# Mutating a minibinder against a Streptomyces protein

The starting design is an 87-residue minibinder that lays three strands and part of a helix against its target, a putative secreted protein from Streptomyces. All structures and binding outcomes here are computed predictions, and none comes from an experiment.

Target sequence: MAAATATAASADAPKGGAQIQSCYGSAKNYKAVGDGSTAIWPAGTAWARTTSNCADINIKVNYNRHVKVCYRHGCGDYQYAKAGEWKVIGNNVPNGWEFYLEFSGGNDGTGKVAY

Starting design: MEVTIEHEQEKETIVEGGKIKEFIPVEVLVQAKKRLTRINVGAEIDENVSEEEARRKALEKALKKLNKTIKKLRKELGVEDLEIEIR

This is the structural model for those sequences.
Amino acid sequence: MAAATATAASADAPKGGAQIQSCYGSAKNYKAVGDGSTAIWPAGTAWARTTSNCADINIKVNYNRHVKVCYRHGCGDYQYAKAGEWKVIGNNVPNGWEFYLEFSGGNDGTGKVAY
Amino acid sequence: MEVTIEHEQEKETIVEGGKIKEFIPVEVLVQAKKRLTRINVGAEIDENVSEEEARRKALEKALKKLNKTIKKLRKELGVEDLEIEIR
């Protein structure tokens, strides 16, 4: 009985259709260079900025990896992303918000990011 | 090891679920050799927390994370020199 309310909340975008494909179609390849402890993208002190292409910040990592999104006011928790699968790592983020990604572990990381 | 603390940032406003939320951000950058560690934290301003108190809370959060970061970097890299710039 309680499950019906959660299902109804997401039902109007069930196909992940044109909206999600338009979002993923805007994805950019990223390379986060590791420093022996973590890796960050964009490089240095740069910020990425969300756009109207996506409602969320989405990632498709090439290797299994923990990643978190950091904003000016703080970071979310590390989330596990499975290689080859799109994952929402920043939910319902307003357009124009600045962010960067931090990957746990010191190896370089590659994949796609849509925002 | 070079530490930059950006603590006098203007308050930021976000709209979340139709509600206006305000916060004070603090950024700390720690550069040790080729490794850059970014620390970004904030504290919310509301009816119980003034802008000045939010700034103090955000700075306290940032300094706690900075202490942990310095300890980690000294252990991992052996960097002992510390230069702090406050903005």

On the binder's first strand, E12 rests against target R72 and I14 against target W97. On the second, F23, P25 and L29 meet target H73, R72 and T45, respectively. The third runs from R35, salt-bridged to target D35, through L36, R38 and N40 to G42, whose backbone pairs with that of target H73. From the helix, binder K72 hydrogen-bonds to target S37.

Each step mutates the best design so far and is compared with it. Residues belong to the binder unless marked as the target's.

## Step 1: E27->V

Q: What does E27->V do on the second strand?

A: Predicted affinity falls sharply, and the mutation is dropped. E27 only grazes target W47, yet the valine variant cannot be placed reliably on the target. That faint contact does not explain so large a loss.

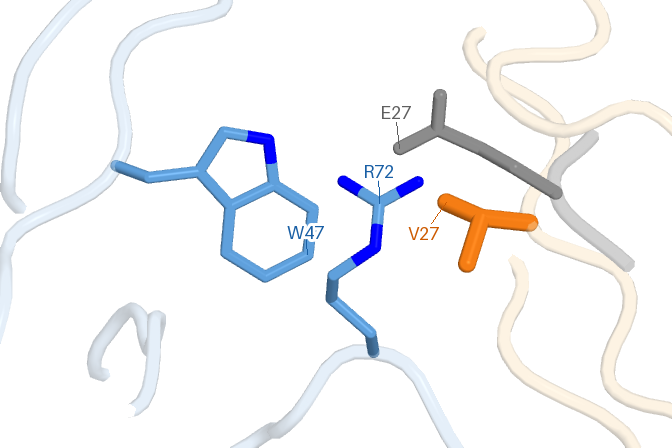
E27->V near target W47 and R72, with the old side chain gray, the new one orange and target residues blue. These views use one predicted model apiece and draw its polar contacts as dashes; some don't hold up in repeat predictions, and the text doesn't count them.

## Step 2: L36->D

Q: How does L36->D fare on the third strand?

A: Predicted affinity falls, so leucine stays. L36 lies against target G44, while the aspartate variant has no dependable pose. Glycine offers only backbone to lean on, which may suit a nonpolar side chain better than a short, charged one.

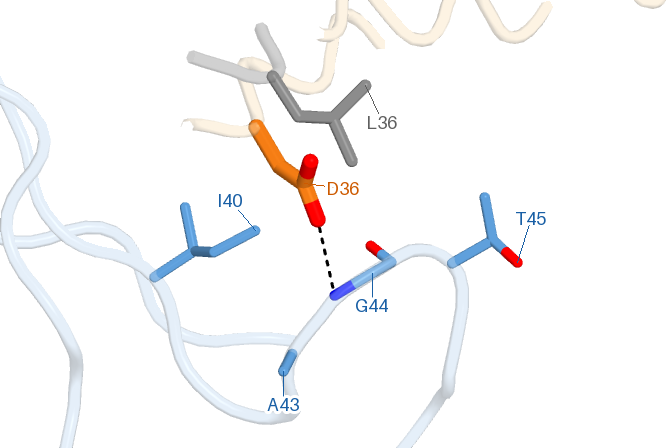
L36->D beside target I40, A43, G44 and T45.

## Step 3: E12->F

Q: What follows from E12->F on the first strand?

A: Predicted affinity rises, and F12 is carried forward. Both residues pack against target R72, although P25 loses its own packing there after the change. An aromatic ring can lie along arginine's flat, charged end, which may serve better here than an opposite charge.

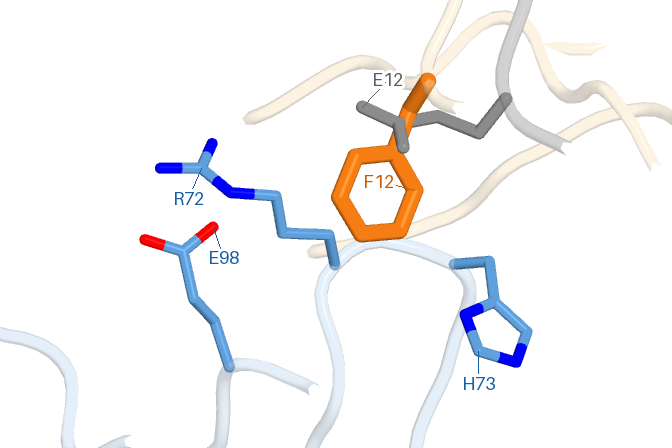
E12->F with target R72, H73 and E98.

## Step 4: R38->L

Q: What happens with R38->L on the third strand?

A: There is a large fall in predicted affinity, and arginine stays. R38 packs against target I40, T45 and Y100, hydrogen-bonds to the backbone of target G44, T45 and A46, and bonds to target Y100 through its own backbone. The variant yields no trustworthy complex, plausibly because leucine's side chain cannot donate hydrogen bonds to that loop.

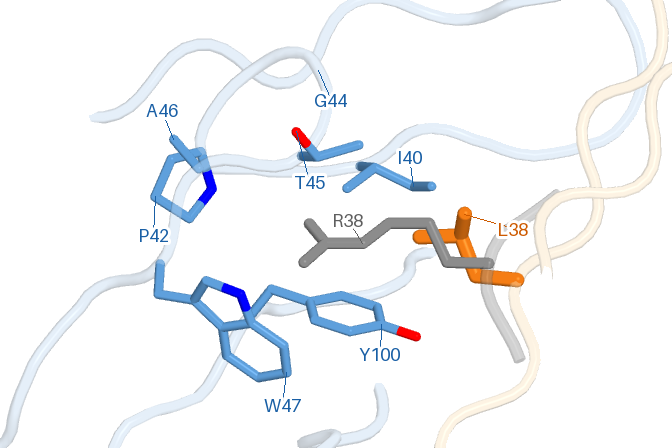
R38->L among target I40, G44, T45, A46 and Y100.

## Step 5: L29->M/L36->M/R38->V

Q: How does the design respond to L29->M/L36->M/R38->V?

A: Its predicted affinity falls steeply, and none of the three is kept. The leucines had covered target T45 and G44, the same loop that R38 grips, and the variant's placement is uncertain. Losing arginine is a likely cause, but the methionines' effects cannot be separated out.

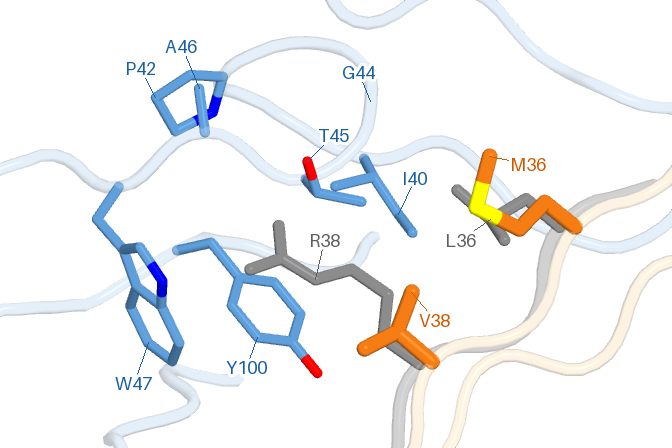
R38->V and L36->M laid onto the earlier pose, near target I40, G44, T45 and Y100.

## Step 6: L29->F/L36->I/V41->S

Q: What comes of L29->F/L36->I/V41->S?

A: Predicted affinity falls, and the set is discarded. F29 and I36 still meet target T45 and G44, and S41, like the valine, only skims target R72 and H73. Binder K72 gains packing on target S37, but R38 loses its hydrogen bond to the backbone of target T45. That loss may matter, though no single mutation can be blamed.

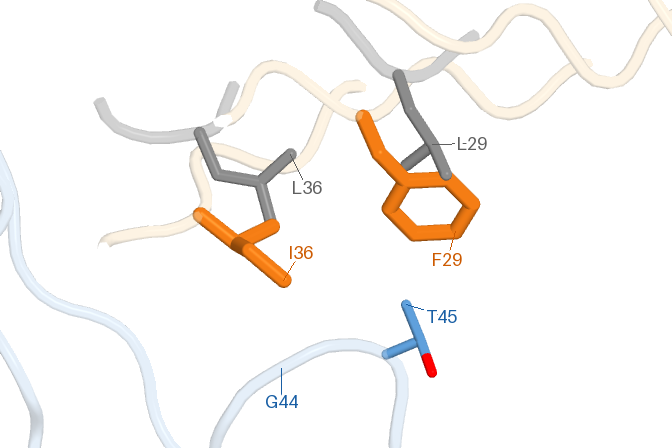
L36->I and L29->F beside target G44 and T45.

## Step 7: E16->R/P25->L/R38->K

Q: Where does E16->R/P25->L/R38->K lead?

A: Predicted affinity falls a long way, so the design is left as it was. E16 and P25 had only brushed target W97 and R72, and the variant has no reliable pose. Lysine keeps the charge at position 38 but lacks arginine's broad array of hydrogen-bond donors. Charge alone may be insufficient, although the other mutations could contribute.

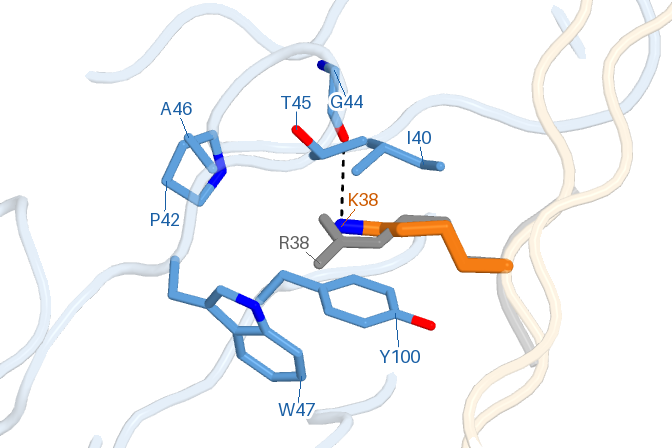
R38->K with target G44, T45, A46 and Y100.

## Step 8: Q9->Y/F12->L/R38->E

Q: What is the effect of Q9->Y/F12->L/R38->E?

A: Predicted affinity falls heavily, and all three are dropped. Q9 had lightly touched target R72, and F12 had packed against it. No convincing complex emerges once that ring is removed and the charge at position 38 reversed. Glutamate is probably a poor partner for the target loop's backbone oxygens, but its share is not isolated.

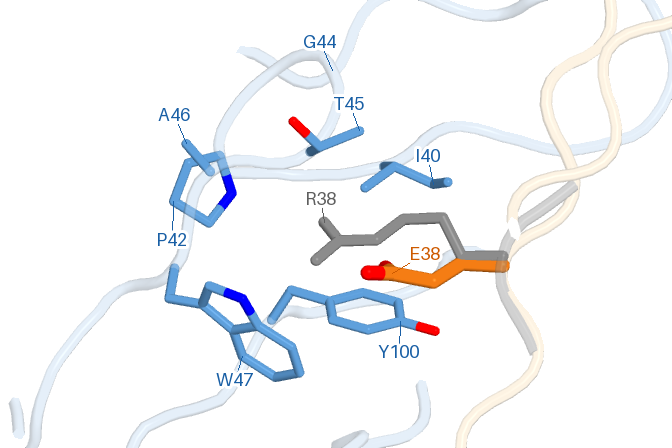
R38->E overlaid on the earlier pose, among target G44, T45, A46 and Y100.

## Step 9: L36->W/N40->V/G42->S

Q: How does the third strand take L36->W/N40->V/G42->S?

A: A large fall in predicted affinity rules the set out. W36 gives up target G44 and scarcely reaches target D35. V40 packs against target W47 and Y100 but lacks asparagine's hydrogen bond to the latter. S42 bonds to the backbone of target H73, replacing glycine's backbone-to-backbone pairing. New contacts from I14 to target H73 and T37 to target D35 apparently cannot compensate.

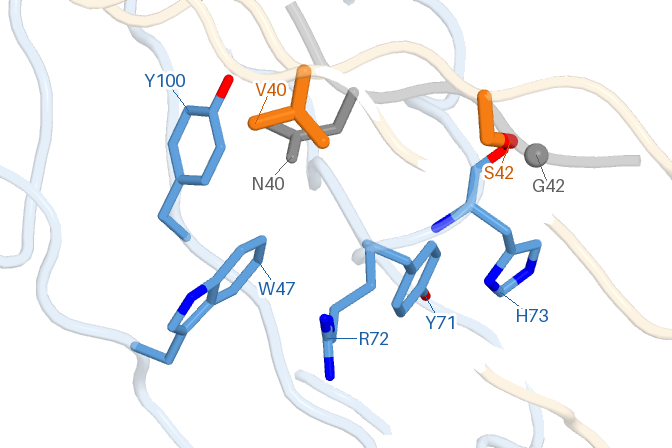
N40->V and G42->S near target W47, R72, H73 and Y100.

## Step 10: P25->V

Q: What does P25->V do on the second strand?

A: Predicted affinity rises, and V25 joins F12 in the best design so far. Proline was hardly touching target R72, whereas valine packs against both target R72 and H73. E10 also gains a salt bridge to target R72. The benefit may come from these contacts and from valine's better fit to strand geometry.

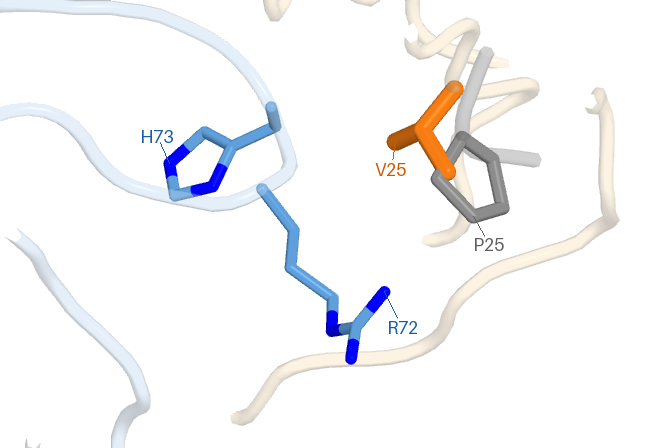
P25->V beside target R72 and H73.

## Step 11: I14->L/L29->S/N40->W

Q: How does I14->L/L29->S/N40->W turn out?

A: Predicted affinity falls sharply, and nothing is kept. I14 had rested on target W97, L29 on target T45, and N40 on target W47 while hydrogen-bonding to target Y100. The variant cannot be positioned with confidence. Tryptophan may crowd the site and serine may leave target T45 uncovered, but neither is tested alone.

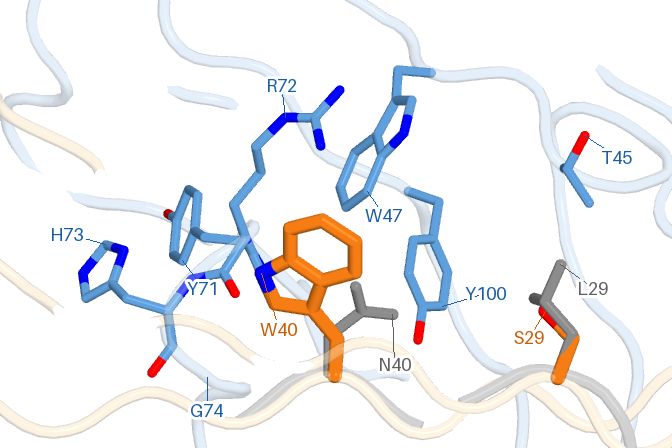
N40->W and L29->S laid onto the earlier pose, with target T45, W47, R72 and Y100.

## Step 12: R35->M/L36->N/R38->D

Q: What happens under R35->M/L36->N/R38->D?

A: The result is a steep fall in predicted affinity, and the set is rejected. The original residues had engaged target D35, G44 and the site around target T45 and Y100, and the variant has no credible pose. Removing both arginines and a nonpolar contact together probably strips away much of the third strand's grip.

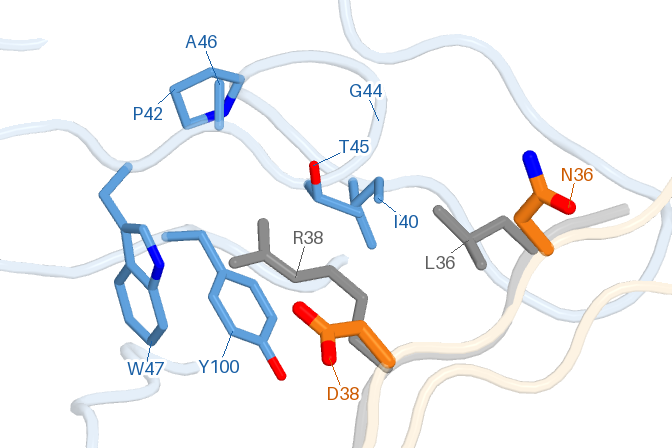
R38->D and L36->N overlaid on the earlier pose, near target I40, G44, T45 and Y100.

## Step 13: I14->L/V15->K/E16->D

Q: How does the first strand take I14->L/V15->K/E16->D?

A: Predicted affinity rises, and all three are carried forward. L14 keeps the contact with target W97 and adds target H73, while D16 packs against target W97 as E16 had come to do. Where V15 only grazed target P94 and W97, the backbone of K15 hydrogen-bonds to that tryptophan. R38 also regains its backbone bond to target Y100, which had lapsed. The strand may sit more snugly, but the credit belongs to the group.

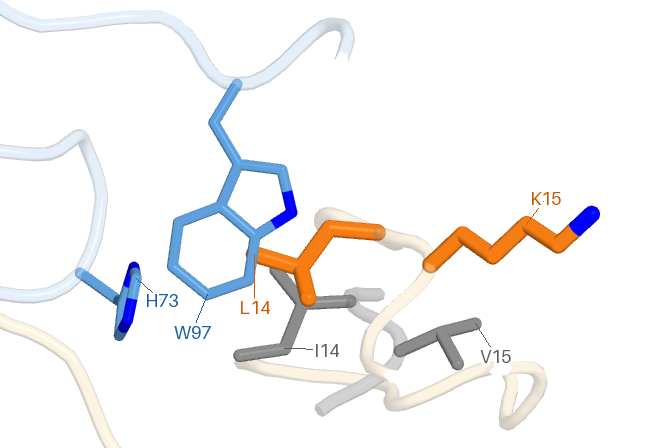
V15->K and I14->L beside target H73 and W97.

## Step 14: R38->N

Q: What comes of R38->N?

A: Predicted affinity falls greatly, so R38 remains. Arginine had packed against target I40, T45, W47 and Y100 and bonded to the loop backbone, whereas asparagine just brushes target Y100. The binder shifts, and its K72 loses the hydrogen bond to target S37. Asparagine can donate hydrogen bonds but seems too short to deliver them here.

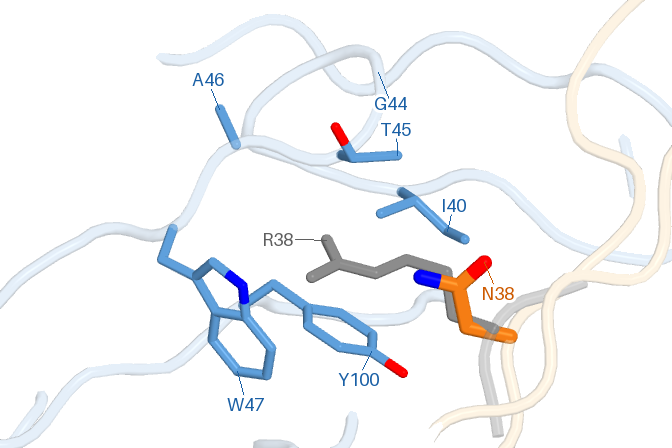
R38->N among target I40, G44, T45, A46, W47 and Y100.

## Step 15: N67->E

Q: What does N67->E do in the helix?

A: Predicted affinity holds about level, and the mutation is not adopted. Neither residue makes a lasting contact with the target, which probably explains why the added charge matters little.

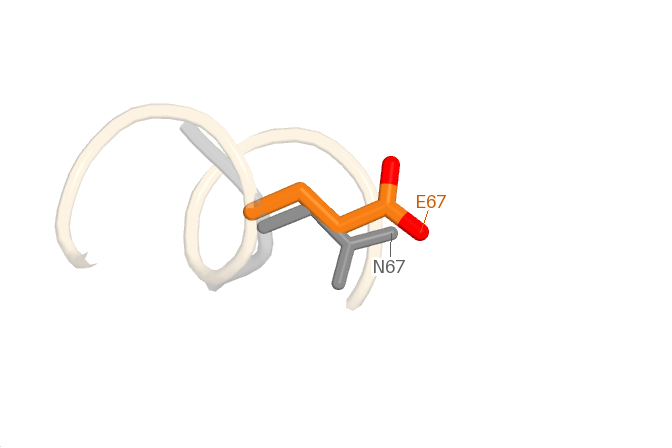
N67->E, with no target residue close enough to be drawn.

## Step 16: L36->A

Q: How does L36->A fare?

A: Predicted affinity falls, and leucine is retained. Alanine loses the packing on target G44 and makes only glancing contact with target D35, although R35 gains packing on target G36. A methyl group appears too small to cover the surface that leucine does.

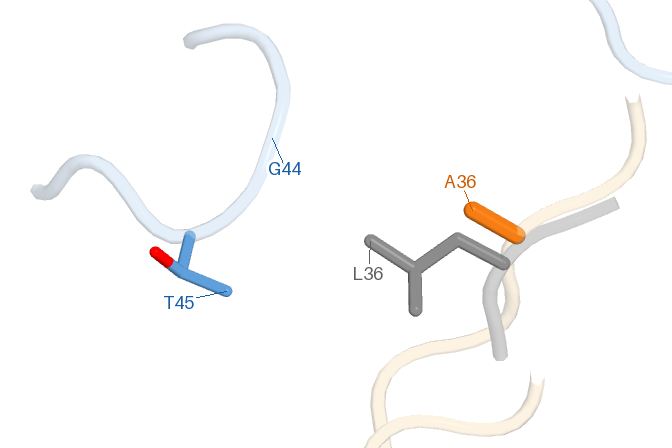
L36->A beside target G44 and T45.

## The resulting design

The best design overall comes from step 13 and carries E12->F/I14->L/V15->K/E16->D/P25->V. Its predicted affinity is far above the starting design's, and its interface is modelled with confidence.

Final design: MEVTIEHEQEKFTLKDGGKIKEFIVVEVLVQAKKRLTRINVGAEIDENVSEEEARRKALEKALKKLNKTIKKLRKELGVEDLEIEIR

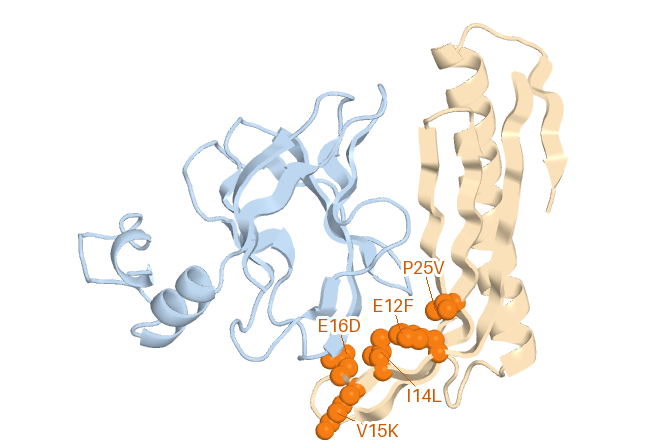
The whole final complex, with the target pale blue, the binder pale orange and side chains that differ from the start as orange spheres.

## What this target wants from a binder

The predictions favor arginine at position 38, long enough to pack among target I40, T45, W47 and Y100 while bonding to the backbone of target G44, T45 and A46. Leucine or asparagine alone costs a great deal of predicted affinity, as does every combination that replaces this arginine. Nearby, leucine is preferred at 36, against target G44. L29, N40 and G42 supply packing or hydrogen bonds that also seem worth keeping, though they are changed only in groups.

Around target R72, H73 and W97, the predictions favor nonpolar packing: an aromatic ring at 12, valine at 25, and leucine at 14 in company with K15 and D16. F23 adds packing on target H73, and E10 supplies a salt bridge to target R72.

They argue against replacing R38, putting a tiny or acidic residue at 36, or exchanging E27 for valine, however little that glutamate appears to touch the target.